Designing a nanobody against the mRNA interferase RelE/StbE

The nanobody covers a surface of the bacterial mRNA interferase RelE/StbE formed mainly by its N-terminal strand and the helices that follow, where hydrophobic side chains lie among positively charged ones. All structures and outcomes here are computed, not measured.

Target sequence: MRQINYSRDALKTLVGLPANTATRIRAKIAQYAAAPKAQTNNVKALQGSKGYFRLRVGDWRVIFRDDGTVILIVKVAARGSAYD

Starting nanobody: ELQLVESGGGLVQAGGSLTVSCAASGSISNLFIMGWSRQAPGKERELVAEIFSDGRLRYADTVKGRFTISRDNAKNTLYLQMNSLKPEDTAMYYCAAFKYDRRSDIFTEYWGQGTQVTVSG

The two are predicted to dock like this:
């Protein structure tokens, strides 16, 4: 399982969400970290941002970098943001 | 490297009580968040309770009034006291913590391996 780190902005956003929403997002991040290749339907490489990906979780998008060993969660954004 | 080890799980009758513990390999007094999550077979992991560095507490609606999170900084241990247990509380219970690294300005998430709680009846 890859190590998961959070930017300050991403963690603050996440802890500000309703508890069930935050839990679902964290569970999906953990699921990706455990089996990244199995998550192709919900993960998309971001255009114009080399090395960045977007994970879809319901109405939320998780922006992250993944170097094969460490995952850095950069931002948690609502649907309809620039990260669709 | 922070290590978290859960213990205290077991089989308990419905209506009963159980406390699970999470021993940390280092000081917990400055961890940003510590908490408990659970996962039943075939279900997604769900948050149960969290305690923040400033003392704030957060509980899932399904456990409010029945579960109490607490910590003992001198023993570097997090607790979850579970009362009025129901069969739907049956799950693997995981301890987690977020540790801030000032050099990189990031939080690292650490997880334990879990302790099984089974509620019969």
């Amino acid at each position: 399982m890859r190590q998961i780190n959070y930017s300050r902005d991403a963690l603050k956003t996440l802890v500000g969400l309703p508890a069930n929403t935050a839990t679902r997002i964290r569970a999906k991040i953990a699921q990706y970290a455990a089996a990244p290749k199995a998550q192709t339907n919900n993960v998309k490489a971001l255009q114009g941002s080399k090395g960045y990906f977007r994970l879809r979780v319901g109405d939320w998008r998780v922006i992250f970098r993944d170097d094969g060993t460490v995952i850095l969660i950069v931002k948690v954004a609502a649907r309809g943001s620039a990260y669709d | 490297e922070l290590q978290l080890v859960e213990s205290g799980g077991g089989l308990v009758q419905a209506g009963g009580s159980l406390t699970v513990s999470c021993a940390a390999s280092g000081s917990i007094s400055n961890l940003f968040i510590m908490g408990w999550s659970r996962q039943a077979p075939g279900k997604e992991r769900e948050l149960v309770a969290e305690i923040f560095s400033d003392g704030r507490l957060r509980y899932a609606d399904t456990v409010k009034g029945r579960f109490t999170i607490s910590r003992d900084n001198a023993k570097n241990t997090l607790y979850l006291q579970m009362n009025s247990l129901k069969p739907e509380d049956t799950a693997m219970y995981y301890c987690a913590a977020f540790k801030y690294d000032r050099r990189s300005d990031i939080f690292t998430e650490y997880w334990g391996q879990g302790t099984q709680v089974t509620v019969s009846g």

Numbering runs sequentially along each chain, without an antibody scheme. Every substitution is in the binder, and each candidate is made from and compared with the running best, initially the starting nanobody.

Does F107M, in CDR3, make a better or a worse binder? A worse one, by prediction. Binder F107 packs against target R8 and L11 while its backbone hydrogen-bonds to that of target Y6. Methionine yields no reliable pose, perhaps because a flexible chain poorly replaces a flat ring.

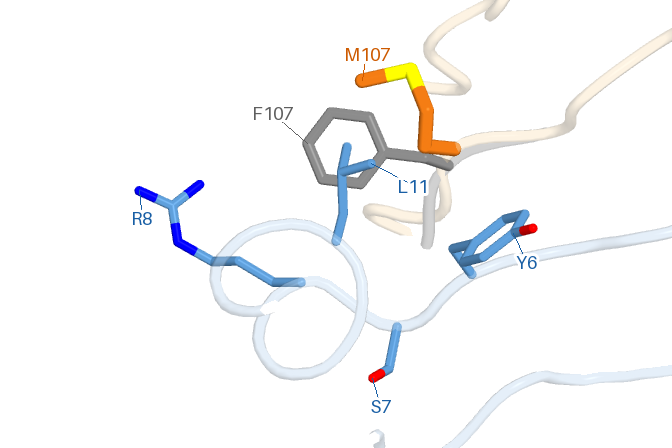
F107M with target Y6, S7, R8 and L11, with the old side chain gray, the new one orange and target residues blue. Throughout, dashed lines are the polar contacts of just the one model drawn; the text counts only contacts that most of the models share.

Is a candidate combining F32R, D105N, F107L and E109Q expected to keep, gain or lose binding? It is likely to lose a great deal. The substitutions remove rings that touch target L11 and neutralize binder D105 and E109, which form salt bridges with target R8 and R26 respectively. The resulting pose is uncertain, and no single substitution can be blamed.

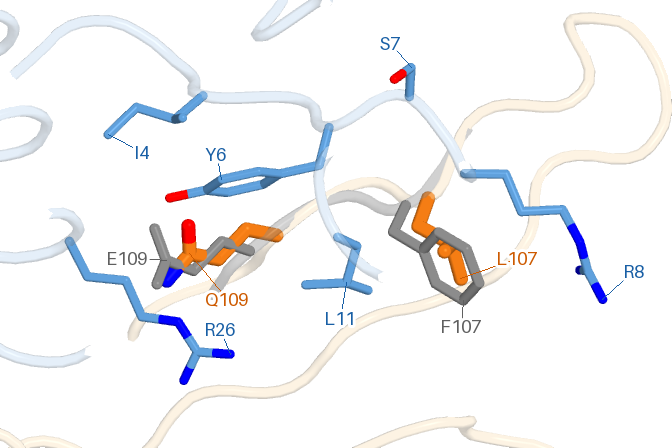
F107L and E109Q with target I4, Y6, R8, L11 and R26.

What does D105E do to the interaction? Nothing notable is predicted, and the running best keeps D105. The longer glutamate in CDR3 only grazes target Y6, S7 and R8. Target R8 loses both the salt bridge and its hydrogen bond from binder Y100, which suggests that neither is essential.

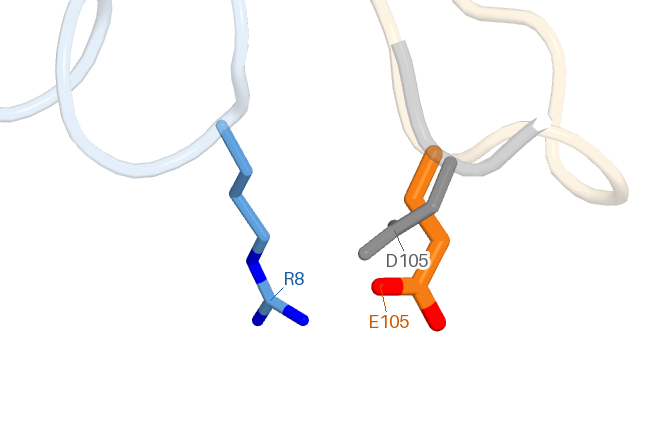
D105E with target R8.

Is the binder better or worse with F107L alone? Far worse, the prediction says. Leucine is hydrophobic but lacks the aromatic face that lies against target R8 and L11, and the complex cannot be placed with confidence. Hydrophobicity alone seems insufficient here.

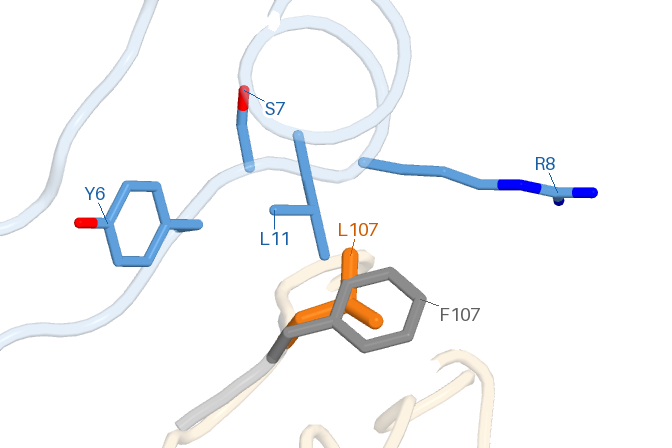
F107L with target Y6, S7, R8 and L11.

Should F98V, Y100D, F107V and E109W together keep, gain or lose binding? A large loss is expected. Within CDR3, valines replace the rings touching target L11, Y100's hydrogen-bonding side chain beside target R8 is shortened, and bulky tryptophan replaces an acid paired with target R26. Without a dependable pose, these effects cannot be separated.

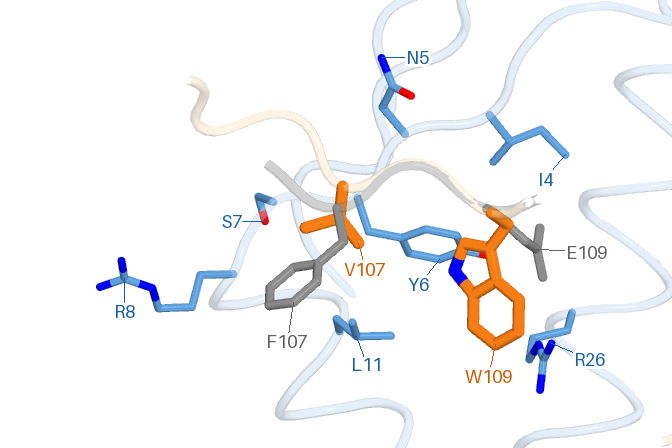
F107V and E109W laid onto the earlier design's pose, with target I4, Y6, R8, L11 and R26.

How does F107Q affect the interaction? It is predicted to loosen it greatly. Glutamine puts a polar amide where the ring meets target R8 and L11, and no trustworthy pose emerges. Like methionine and leucine, it could still offer its backbone to target Y6, so the missing ring is the likely problem.

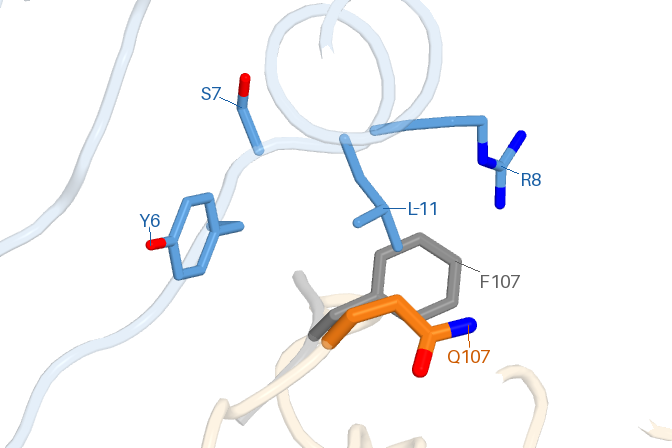
F107Q with target Y6, S7, R8 and L11.

Does I106V give a better or a worse binder? A better one is predicted, and it becomes the running best. Isoleucine at this CDR3 position rests against target N5, while valine also touches target Y6 and L72. Being one carbon smaller may let it settle closer to the strand.

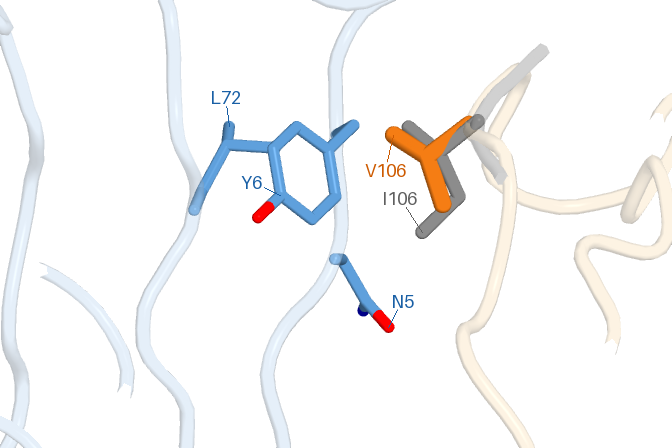
I106V with target N5, Y6 and L72.

Is binding likely to be kept, gained or lost with R56A, Y100K, V106W and F107Y? Much is likely to be lost, and the pose is unresolved. Binder R56, in CDR2, only brushes target V15 beforehand. Lysine might repel target R8, and tryptophan might crowd the strand around target N5, but no substitution, F107Y included, can be judged separately.

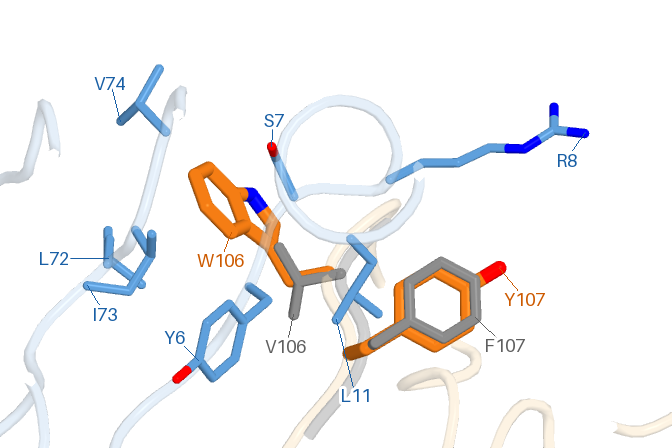
F107Y and V106W with target Y6, R8, L11, L72, I73 and V74.

What does I28T do to the interaction? It tightens the modelled interaction and joins I106V in the running best. Neither isoleucine nor the more polar threonine at this CDR1 position touches the target consistently, so contacts do not explain the gain.

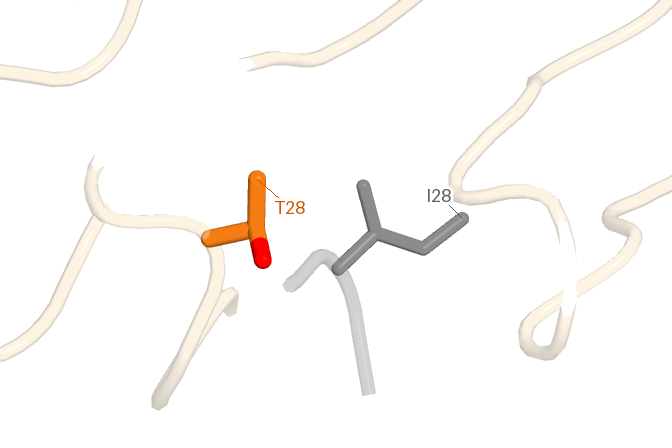
I28T with the old binder laid onto the new pose and no target residue close enough to draw.

Is Y100F a change for better or worse? For worse, as computed. The ring still lies against target R8, but without the hydroxyl the hydrogen bond is gone. That may contribute, although the D105E candidate loses the same bond at no evident cost.

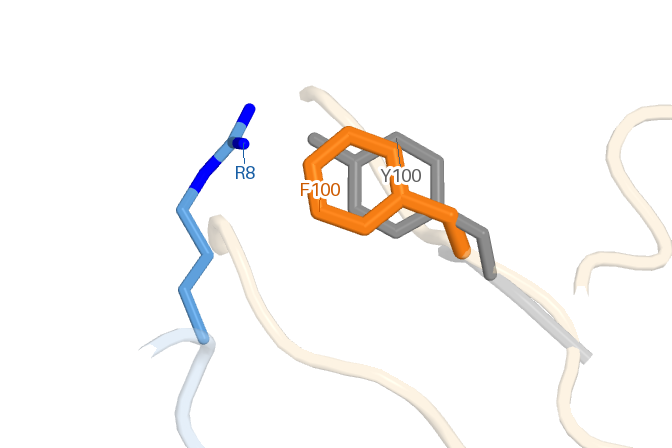
Y100F with target R8.

Would R58K, F98M, Y100I and V106D together keep, gain or lose binding? They are expected to lose it heavily, leaving no credible pose. Binder R58 had rested on target A19, F98 on target Y6, L11 and R26, and V106 on target N5, with Y100 bonded to target R8. Removing rings and charging a packing position could both hurt.

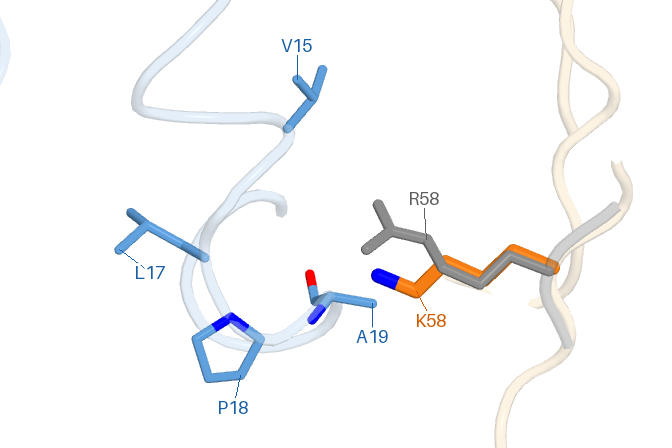
R58K laid onto the earlier design's pose, with target V15, L17, P18 and A19.

What happens to the interaction with E109R? It loosens sharply in the prediction. Binder E109 pairs its backbone with target I4, leans on target Y6 and forms a salt bridge with target R26. Reversing the charge plausibly repels that arginine, though the new pose is too uncertain to show it.

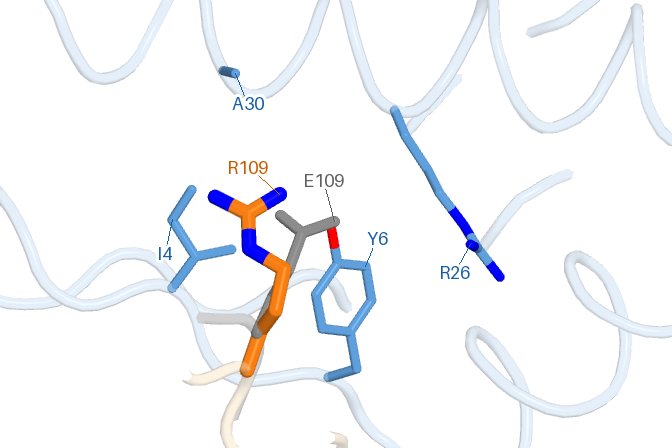
E109R with target I4, Y6, R26 and A30.

Does F98A make the binder better or worse? Worse, by prediction. The CDR3 phenylalanine sits among target Y6, L11 and R26, whereas alanine makes no lasting contact. Binder V106 picks up target L72 and binder E109 gains a hydrogen bond to target Y6, but these apparently cannot replace the ring.

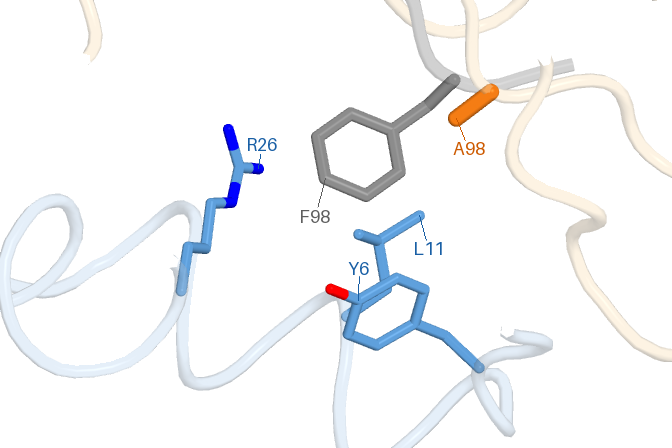
F98A with target Y6, L11 and R26.

Is a candidate with Y100F, D101N, F107Y and E109L expected to keep, gain or lose binding? It is likely to gain, and all four substitutions enter the running best. Binder Y107 preserves the packing against target R8 and L11 and the backbone bond to target Y6. Binder L109 gives up the salt bridge to target R26 but still bonds to target I4 and touches target Y6, a suitable neighbor for leucine. Binder F100 rests on target R8, and position 101 has no stable contact before or after. Y100F alone fares worse, so the other substitutions or their combination presumably supply the gain.

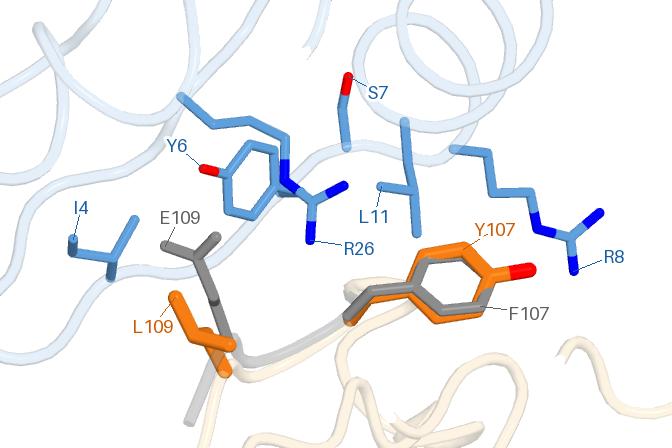
F107Y and E109L with target I4, Y6, R8, L11 and R26.

What does F52W do to the interaction? It is predicted to loosen it. Either ring at this CDR2 position sits against target V15, so the contacts do not reveal why. Tryptophan's extra bulk finds no new partner.

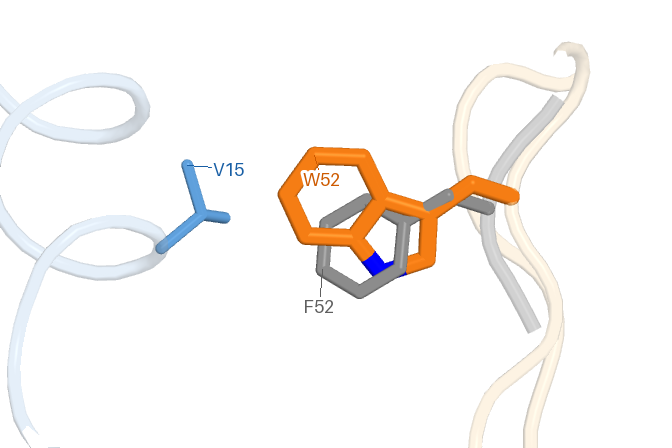
F52W with target V15.

Is the binder better or worse with E50Y? It is computed to be far worse. This CDR2 position trades a salt bridge with target R26 for packing against target V15. With binder E109 already replaced, target R26 loses its remaining acidic partner, which may account for the size of the loss.

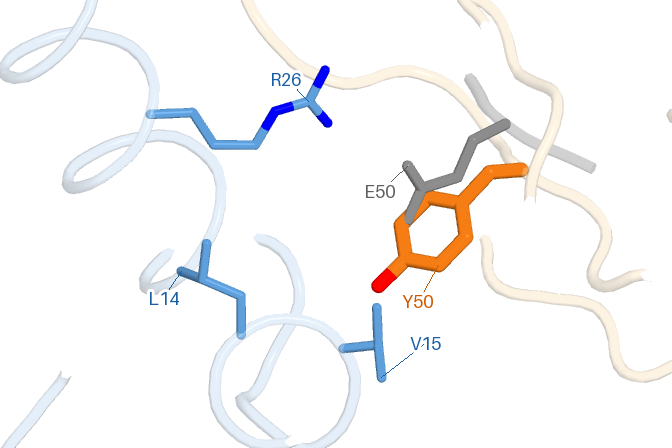
E50Y with target L14, V15 and R26.

Should F32Y keep, gain or lose binding? A gain is expected, and the running best takes it on. Both rings at this CDR1 position lie against target L11. The added hydroxyl shows no new bond to the target, so the improvement is unexplained.

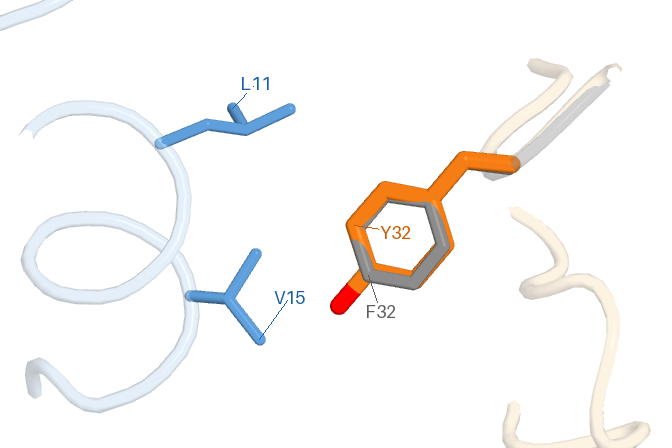
F32Y with target L11 and V15.

How does F100M change the interaction? It loosens the predicted interaction, so F100 stays. Methionine still touches target R8, but a ring may suit arginine's flat, charged end better than a flexible chain does.

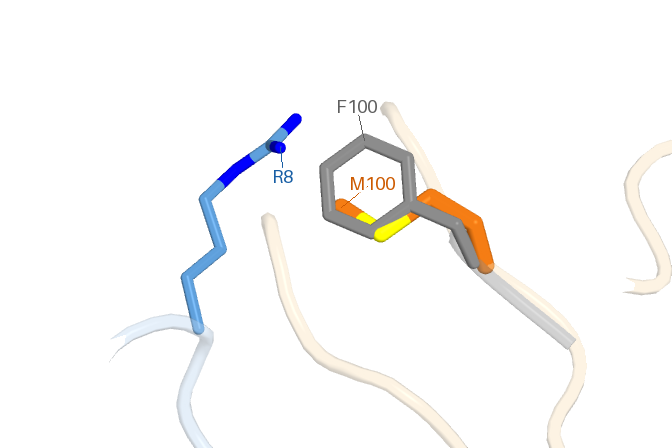
F100M with target R8.

The best design overall carries I28T, F32Y, Y100F, D101N, I106V, F107Y and E109L. It is predicted to be a far better binder than the start, with a confidently modelled interface.

Final nanobody: ELQLVESGGGLVQAGGSLTVSCAASGSTSNLYIMGWSRQAPGKERELVAEIFSDGRLRYADTVKGRFTISRDNAKNTLYLQMNSLKPEDTAMYYCAAFKFNRRSDVYTLYWGQGTQVTVSG

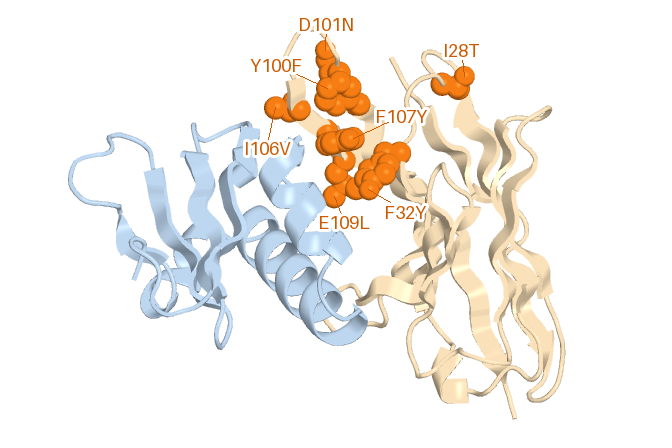
The whole final complex, with the target pale blue, the binder pale orange and side chains that differ from the start as orange spheres.

What does this target want from a binder? The predictions favor a CDR3 that pairs its backbone with target Y6 and I4 through binder positions 107 and 109. They favor aromatic rings at binder 107 against target R8 and L11, at 98 among target Y6, L11 and R26, and at 100 beside target R8. Around these, they favor tyrosine at binder 32 on target L11, phenylalanine at 52 on target V15, a compact valine at 106 by target N5, and glutamate at 50 to pair with target R26. Threonine helps at binder 28 without steady contact, and leucine is accepted at 109, at least in combination.

The changes to avoid, by these predictions, are removing the ring at binder 98, 100 or 107, enlarging 52 to tryptophan, placing arginine at 109, and leaving target R26 without an acidic partner.